Mutating an antibody Fv against Migration and invasion enhancer 1

The target was Migration and invasion enhancer 1: MSGEPGPTSEAPPPGEIEPGSGVRIVVEYCEPCGFEATYLELASAVKEQYPGIEIESRLGGTGAFEIEINGQLVFSKLENGGFPYEKDLIEAIRRASNGEPLEKITNSRPPCVIL

Starting Fv, with heavy chain (HC) and light chain (LC) each numbered sequentially: VH: EVQLVESGGGLVQPGGSLRLSCAASGFTFSRYAMNWVRQAPGKGLEWVGEIESKIHGGTTHYAESVKGRFTISRDDSKNSLYLQMNSLKTEDTAVYYCARTALYRTRGSPALRALHPWGQGTTVTVSS VL: DIVMTQTPLSLSVTPGQPASISCKSSQSLVDSAGGNWLNWVLQKPGQSPQRLIYEASNRFSGVPDRFSGSGSGTDFTLKISRVEAEDVGVYYCMQSYGRFTFGQGTKLEIK

Modelled complex:
Amino acid sequence: MSGEPGPTSEAPPPGEIEPGSGVRIVVEYCEPCGFEATYLELASAVKEQYPGIEIESRLGGTGAFEIEINGQLVFSKLENGGFPYEKDLIEAIRRASNGEPLEKITNSRPPCVIL
Amino acid sequence: EVQLVESGGGLVQPGGSLRLSCAASGFTFSRYAMNWVRQAPGKGLEWVGEIESKIHGGTTHYAESVKGRFTISRDDSKNSLYLQMNSLKTEDTAVYYCARTALYRTRGSPALRALHPWGQGTTVTVSS
Amino acid sequence: DIVMTQTPLSLSVTPGQPASISCKSSQSLVDSAGGNWLNWVLQKPGQSPQRLIYEASNRFSGVPDRFSGSGSGTDFTLKISRVEAEDVGVYYCMQSYGRFTFGQGTKLEIK
């Protein structure tokens, strides 16, 4: 959808997409858990790298911080504990926009570190 | 319509060099990865290499058979893809196609990759 | 690199009869969401290659419904339910999981 068409560009046929135009990110997180600030920080980093990208949030269950790209789950706090690194989400978005296979992000910032 | 037109093929001696061009029209060239694919006489298709869009750093990837001898480049202002071929060998004799990496929506992934469209091809003959 | 192996390499078919082409990959072409990164391409005599099937089983627009693809993982099949004269050419499977590689091709001829 977010193409930069030249004066002679045509819309792609049904089923075909322009690179970058079909990437949509949804972050489902527990609002009562206080995860909104983490979401806003992450969304800001994503939008800086990809201006105009579709990224939005929705209410999640207790402890949730779950990230989907085009409906495919790529990160789960419920599974991994902790939060995703920005660089790993940026790489997942790059793969999606370039038509490469998506893989789950398994690295996470630890929720608690005993020093 | 979406079109790719190759040019620059010809006869060259082993050890020589040749530069192929591919002119693109009908789509936003700068957003797409582009490929070279070749076909030796009477043989199957062989992927030669890819250059990514500038958004992804313009990174190039090559088949092992041409690595170090061939260089893919692009000029987005001219909607053009290039293949510089050096140290040519008789086994490089082929029809060379340019092809665009096209993306398609799927239910299980953001997009699948295919090659569409293809150009008509340009013939390179490496012979003494 | 992902190696693609086609069988048979040549196929001669009486018009109206079915044809079947096998393609095997050296590693799985399935992503974490279950999508198969396998395409089929047809090259008719004297022409550039043209798209036929994506994601193992989906026909591109304009491809007759007598063409069908199936399979998953490492084993894939292209079938033509009733071969017609216009179907002659060389059929390639092509993986798009890690860049691109092609099978050796299957030449389809009419008996």

Every structure and effect described here was computed by a model that predicts complexes and rates their interfaces, and none was measured.

1. HC T106Y with LC W37Y scored above the starting Fv and became the reference, the design on which further mutations were made. The start could not be placed reliably on the target, so there were no old contacts to compare. LC Y37 now lay against target E100 and P101, while HC Y106 made no consistent contact. That suggests the LC tyrosine mattered, as aromatic rings stack well on proline, but neither mutation was tested alone.

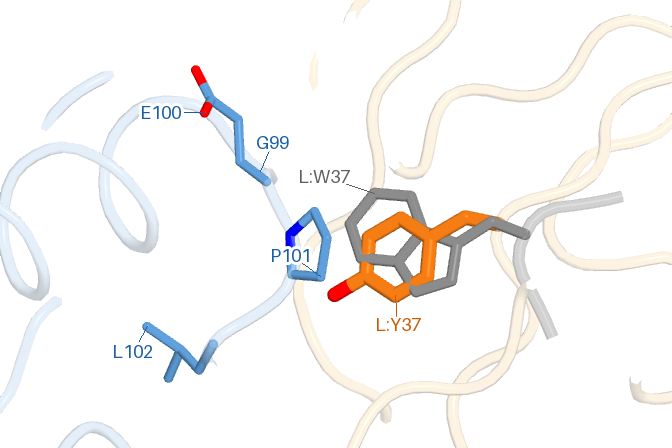
LC W37Y beside target G99, E100, P101 and L102, with the old side chain gray, the new one orange and target residues blue. Here and below, any dashes link polar atoms that lie close in one sampled model; the text counts only contacts that most of the models share.

2. Combining HC Y106S, R107G and G108S with LC N58T gave a design that scored above the reference, and all four were kept. None of these positions had a lasting target contact before or after. Elsewhere, HC P110 settled against target N70 and L102, and LC Y37 gained a hydrogen bond to the target E100 backbone, although LC S32 lost one to target Q72. The benefit was probably indirect, perhaps through a reshaped CDR-H3.

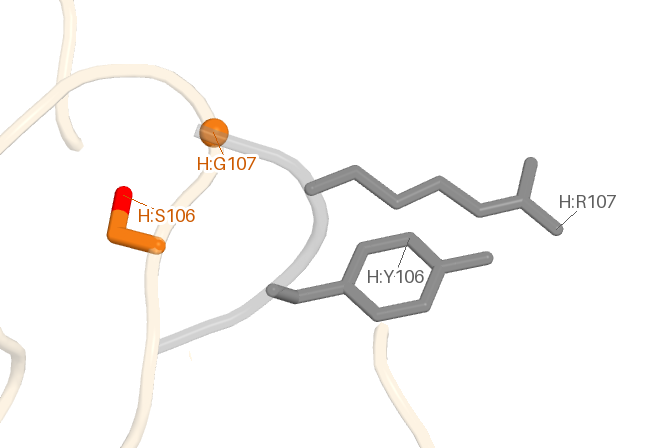
HC R107G and Y106S, with the old binder laid onto the new pose and no target residue near enough to draw.

3. HC I55E and G107R, together with LC D31S and R99L, scored below the reference. HC E55 lost the isoleucine's packing on target Y50 and its backbone hydrogen bond to target Q49. LC L99 gave up the salt bridge to target E100, and the one between HC E52 and target R94 also disappeared. LC S31 preserved the aspartate's contacts, while HC R107 only grazed target Q72. New hydrogen bonds elsewhere apparently did not make up for the losses.

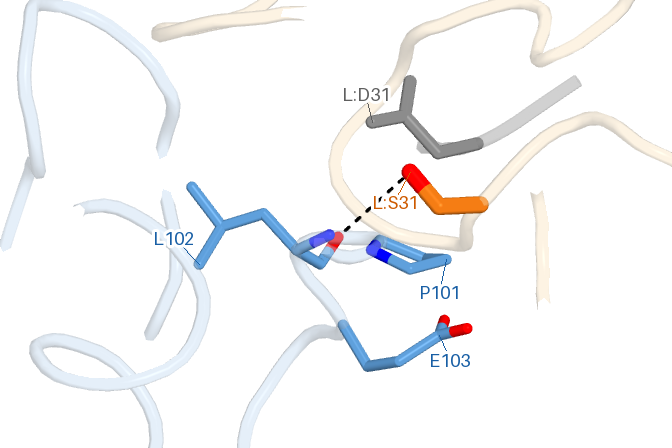
LC D31S with target P101, L102 and E103.

4. With HC Y104D and LC R99K, the design scored far below the reference and no longer had a dependable predicted placement. HC Y104 had rested on target G15 and E16, where an aspartate would offer less surface and might repel the glutamate. LC K99 kept the positive charge, but may not have reproduced the arginine's salt bridge to target E100. Either mutation, or both, could have been responsible.

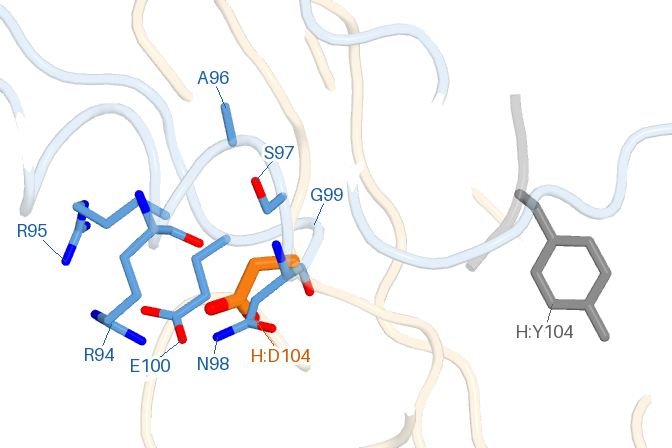
HC Y104D laid onto the earlier design's pose, with target R94 through E100.

5. HC S109G alone scored far below the reference. Neither serine nor glycine held a consistent target contact, yet the binder shifted and neighboring HC P110 came away from target N70, A96 and L102. Glycine allows many more backbone conformations, so the serine had probably helped hold the loop in a shape that presented the proline.

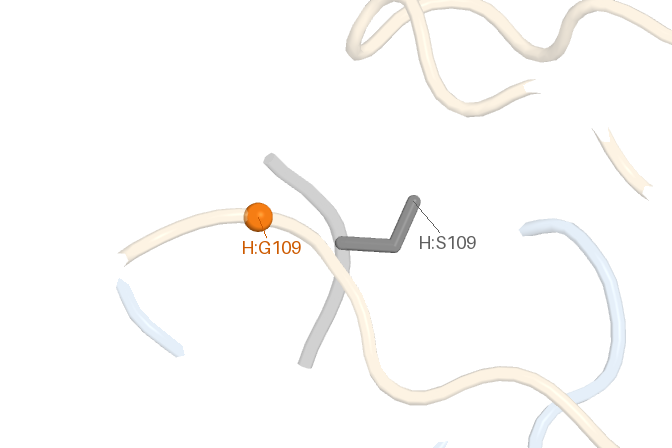
HC S109G, with the old binder laid onto the new pose and no target residue within drawing range.

6. LC S32L scored above the reference and was carried forward. The serine had hydrogen bonded to target Q72 and the backbone of target L102. Leucine retained only the backbone-to-backbone bond with L102, but added packing against target V74, L102, E103 and K104. This patch seems to suit a nonpolar side chain, which can cover valine and leucine along with the carbon stems of the charged residues.

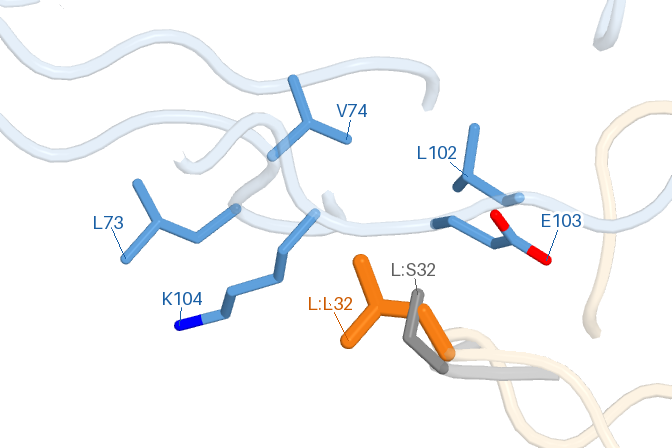
LC S32L among target L73, V74, L102, E103 and K104, with the old binder laid onto the new pose.

7. A design carrying HC H56L, L103F, P110N and H116Y scored below the reference. HC L56 lay against target S97 and N98, without the histidine's hydrogen bond to N98 or its packing on target Y50 and R94. HC N110 merely brushed target N70 and L102, where proline had fitted closely. HC F103 kept the leucine's contacts and added target G99, and HC Y116 just reached target E16. The losses at HC 56 and 110 are plausible causes, though neither was isolated.

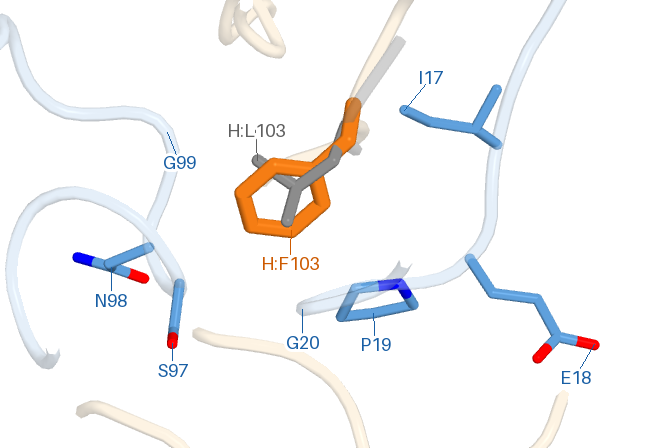
HC L103F with target I17 through G20 and S97 through G99.

8. The single mutation LC A33H scored below the reference. Histidine sat against target Q72 as alanine had, and HC H56 gained a hydrogen bond to target Y50. The contacts do not explain the drop.

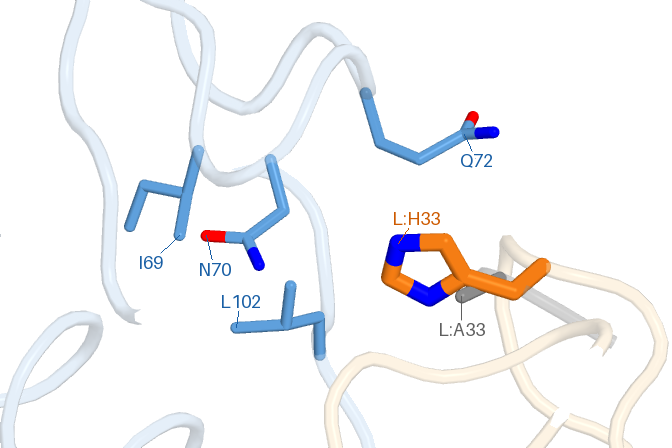
LC A33H near target I69, N70, Q72 and L102.

9. HC G57D, R105Q and A111P together scored above the reference, and this design replaced it. Where alanine had only skimmed the target, HC P111 fitted against target I17, G22 and V23. HC Q105 kept the arginine's backbone bond to target G15 and packing on I17, and added packing and a hydrogen bond at the target G22 backbone. HC D57 made no regular contact. Further hydrogen bonds joined HC E52, H56 and S108 to target N98, Y50 and N70 respectively, while HC P110 left target A96. Proline may have stiffened the loop while glutamine met an exposed backbone group, but their contributions could not be separated.

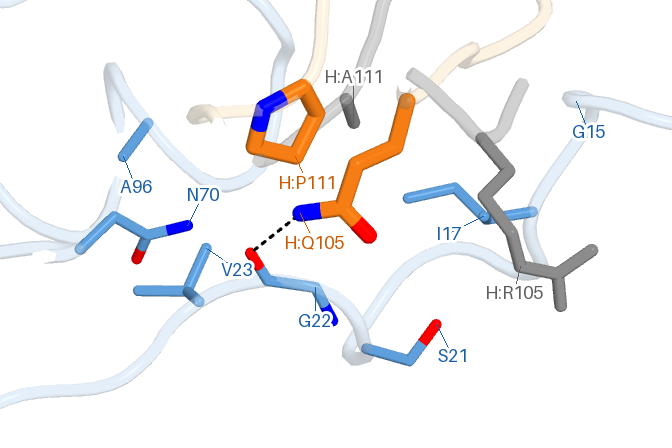
HC R105Q and A111P with target G15, I17, G22, V23 and nearby residues.

10. Reverting LC 32 through L32S scored far below the reference. The packing across target V74 and L102 through K104 shrank to glancing contacts with target Q72 and L102, and the backbone bond to L102 went too. LC D31 also stopped packing against that residue. With design 6, this tested the position in both directions, and the predictions preferred leucine each time.

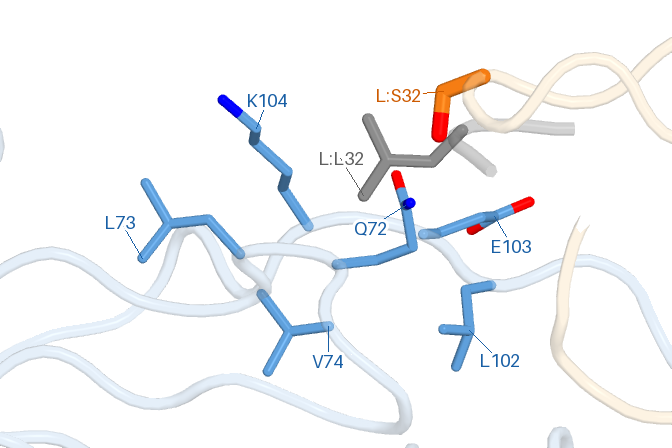
LC L32S with target Q72 through V74 and L102 through K104.

11. The combination of HC Y104L, P110L and R113M scored far below the reference. Both leucines still packed against the target. HC M113 stayed on target G99 and E100 and gained a backbone bond to G99, but being neutral it lost the salt bridge to E100. HC Q105 also let go of target G22, and HC E52 lost its bond to target N98. The missing charge pair is a reasonable suspect among several.

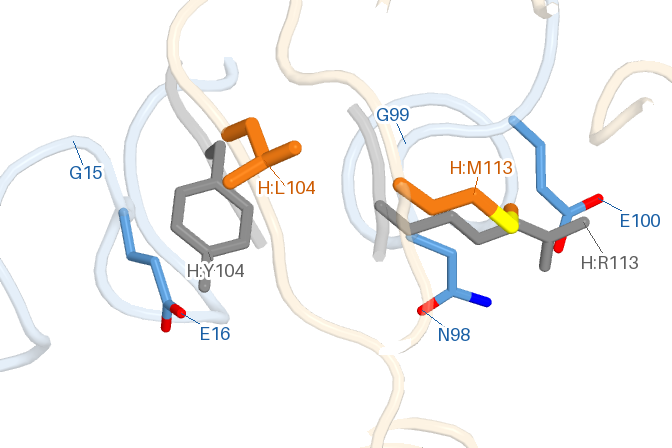
HC R113M and Y104L with target G15, E16, N98, G99 and E100.

12. HC Y32N paired with HC I55L scored below the reference. The tyrosine had hydrogen bonded to target E18 and covered target P19, whereas the shorter asparagine hardly reached P19. HC L55 kept only faint contact with target Q49 and Y50, hinting that side-chain branching matters there. CDR-H3 contacts with target G22 and N70 were lost as well.

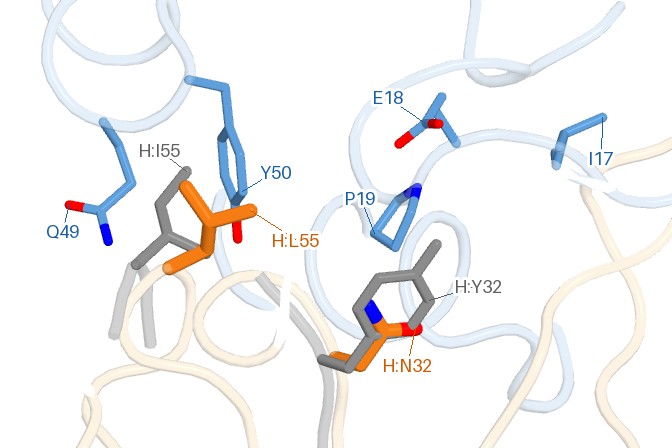
HC I55L and Y32N with target I17, E18, P19, Q49 and Y50.

13. HC Y104H and P111V plus LC L32W and Y54H scored below the reference. HC H104 still rested on target E16, HC V111 exchanged target V23 for G99, and the framework position LC 54 had no stable contact either way. LC W32 covered the leucine's patch and hydrogen bonded to target Q72, but lacked the backbone bond to target L102. HC S108, S109 and P110 all lost contacts with target N70, which may have outweighed the tryptophan's wider reach.

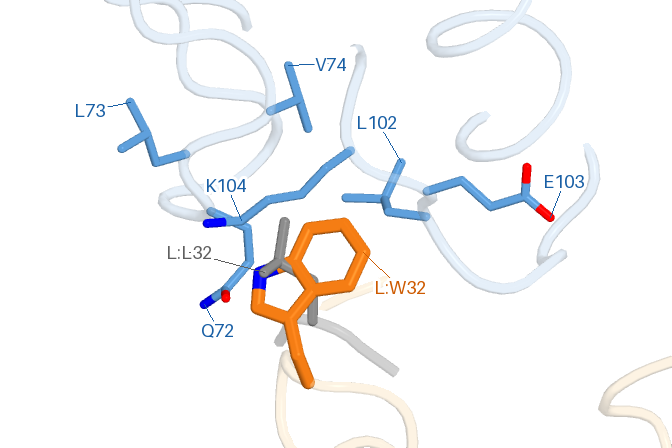
LC L32W with target Q72 through V74 and L102 through K104.

14. On its own, HC A33N scored above the reference and was adopted. Alanine had made no consistent contact, while asparagine hydrogen bonded to target N98, and HC P110 regained its packing on target L102. An amide can both donate and accept hydrogen bonds, which probably made it a good partner for the target's asparagine.

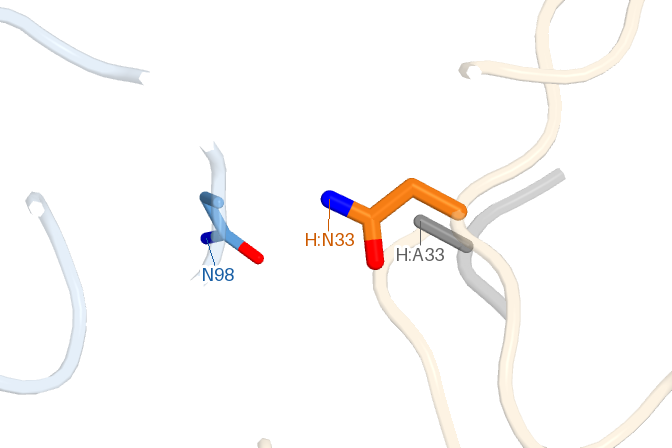
HC A33N and target N98.

15. When HC Y104N was joined by HC P110T, the design scored below the reference. Threonine maintained the proline's packing on target N70 and L102, but HC N104 scarcely met target G15 and E16. Its neighbors loosened too, with HC L103 losing its packing on target I17 and HC Q105 its hold on target G22. The tyrosine ring may therefore have supported this whole stretch, although a cost from the threonine cannot be excluded.

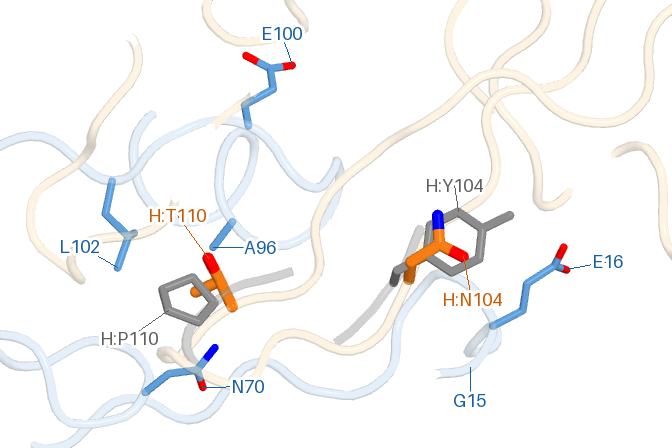
HC P110T and Y104N with target G15, E16, N70, A96, E100 and L102.

16. HC L112R with LC A33G scored about level with the reference, which stayed unchanged. HC 112 only grazed target G99 with either side chain. LC G33 traded packing on target Q72 for a backbone hydrogen bond to it, and LC D31 lost its bond to the target L102 backbone. These changes may have roughly cancelled.

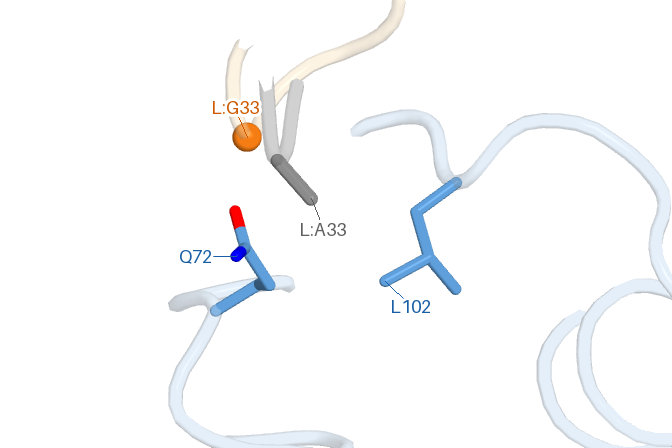
LC A33G with target Q72 and L102.

17. HC Y104K, S109H, P110S and R113N scored far below the reference. HC K104 still lay on target E16 and hydrogen bonded to the target G15 backbone, but HC H109 and S110 had only marginal contact with target N70. HC N113 bonded to the target G99 backbone and, like methionine earlier, lost the salt bridge to target E100. HC Q105 and S108 also lost their bonds to target G22 and N70. Contacts gained by other loops apparently could not offset these CDR-H3 losses.

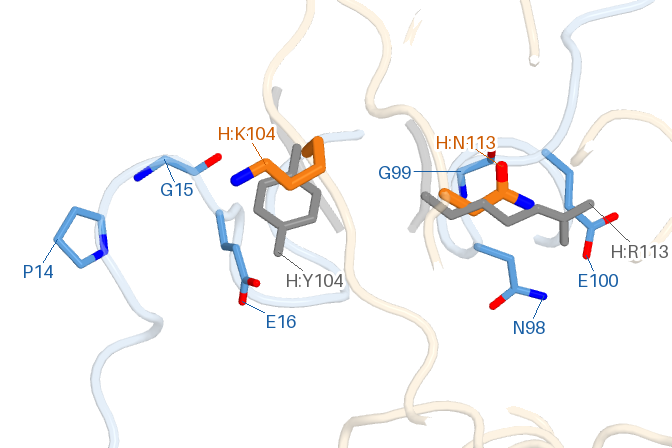
HC Y104K and R113N with target P14 through E16 and N98 through E100.

The best design overall was design 14, which scored far above the start and had a confidently predicted interface. Its net mutations were HC A33N, G57D, R105Q, T106S, R107G, G108S and A111P, with LC S32L, W37Y and N58T.

Final Fv: VH: EVQLVESGGGLVQPGGSLRLSCAASGFTFSRYNMNWVRQAPGKGLEWVGEIESKIHDGTTHYAESVKGRFTISRDDSKNSLYLQMNSLKTEDTAVYYCARTALYQSGSSPPLRALHPWGQGTTVTVSS VL: DIVMTQTPLSLSVTPGQPASISCKSSQSLVDLAGGNYLNWVLQKPGQSPQRLIYEASTRFSGVPDRFSGSGSGTDFTLKISRVEAEDVGVYYCMQSYGRFTFGQGTKLEIK

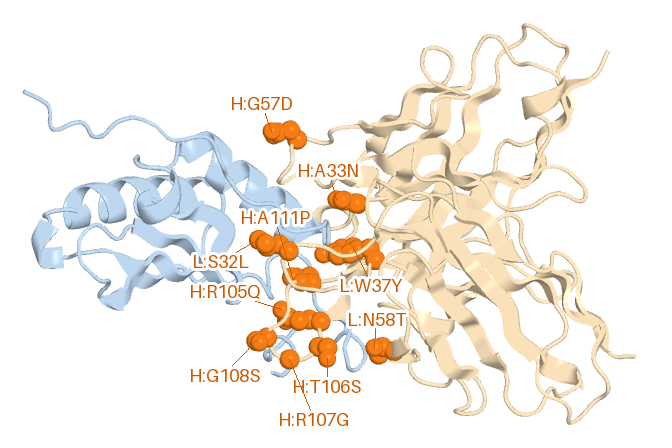
The whole final complex, with the target pale blue, the binder pale orange and side chains that differ from the start as orange spheres.

For this target, the predictions favored a CDR-H3 that follows target G15 through V23. HC L103 and Q105 paired with the backbone of target I17 and G15, HC Y104 laid its ring on target G15 and E16, and HC P111 fitted against target I17, G22 and V23. HC S108 through P110 held target N70. From CDR-H1, aromatic HC Y32 covered target P19.

The clearest side-chain preferences, each supported by a single mutation, were nonpolar leucine at LC 32 against target V74, L102 and K104, and asparagine at HC 33 facing target N98. The modelled interface also placed LC Y37 and Y97 on target P101, and HC I55 and H56 on target Y50. Opposite charges completed it: HC R113 and LC R99 met target E100, HC R31 met target E18, HC R100 met target E16, and HC E52 met target R94.

The predictions argued directly against glycine at HC 109, serine at LC 32 and histidine at LC 33. Every design that replaced HC I55, Y104, P110 or R113, or LC R99, also scored below its reference. Those replacements always came with other mutations, so their individual costs are uncertain, but keeping the two arginines at target E100 and the close packing of the isoleucine, tyrosine and proline is the safer choice for predicted binding.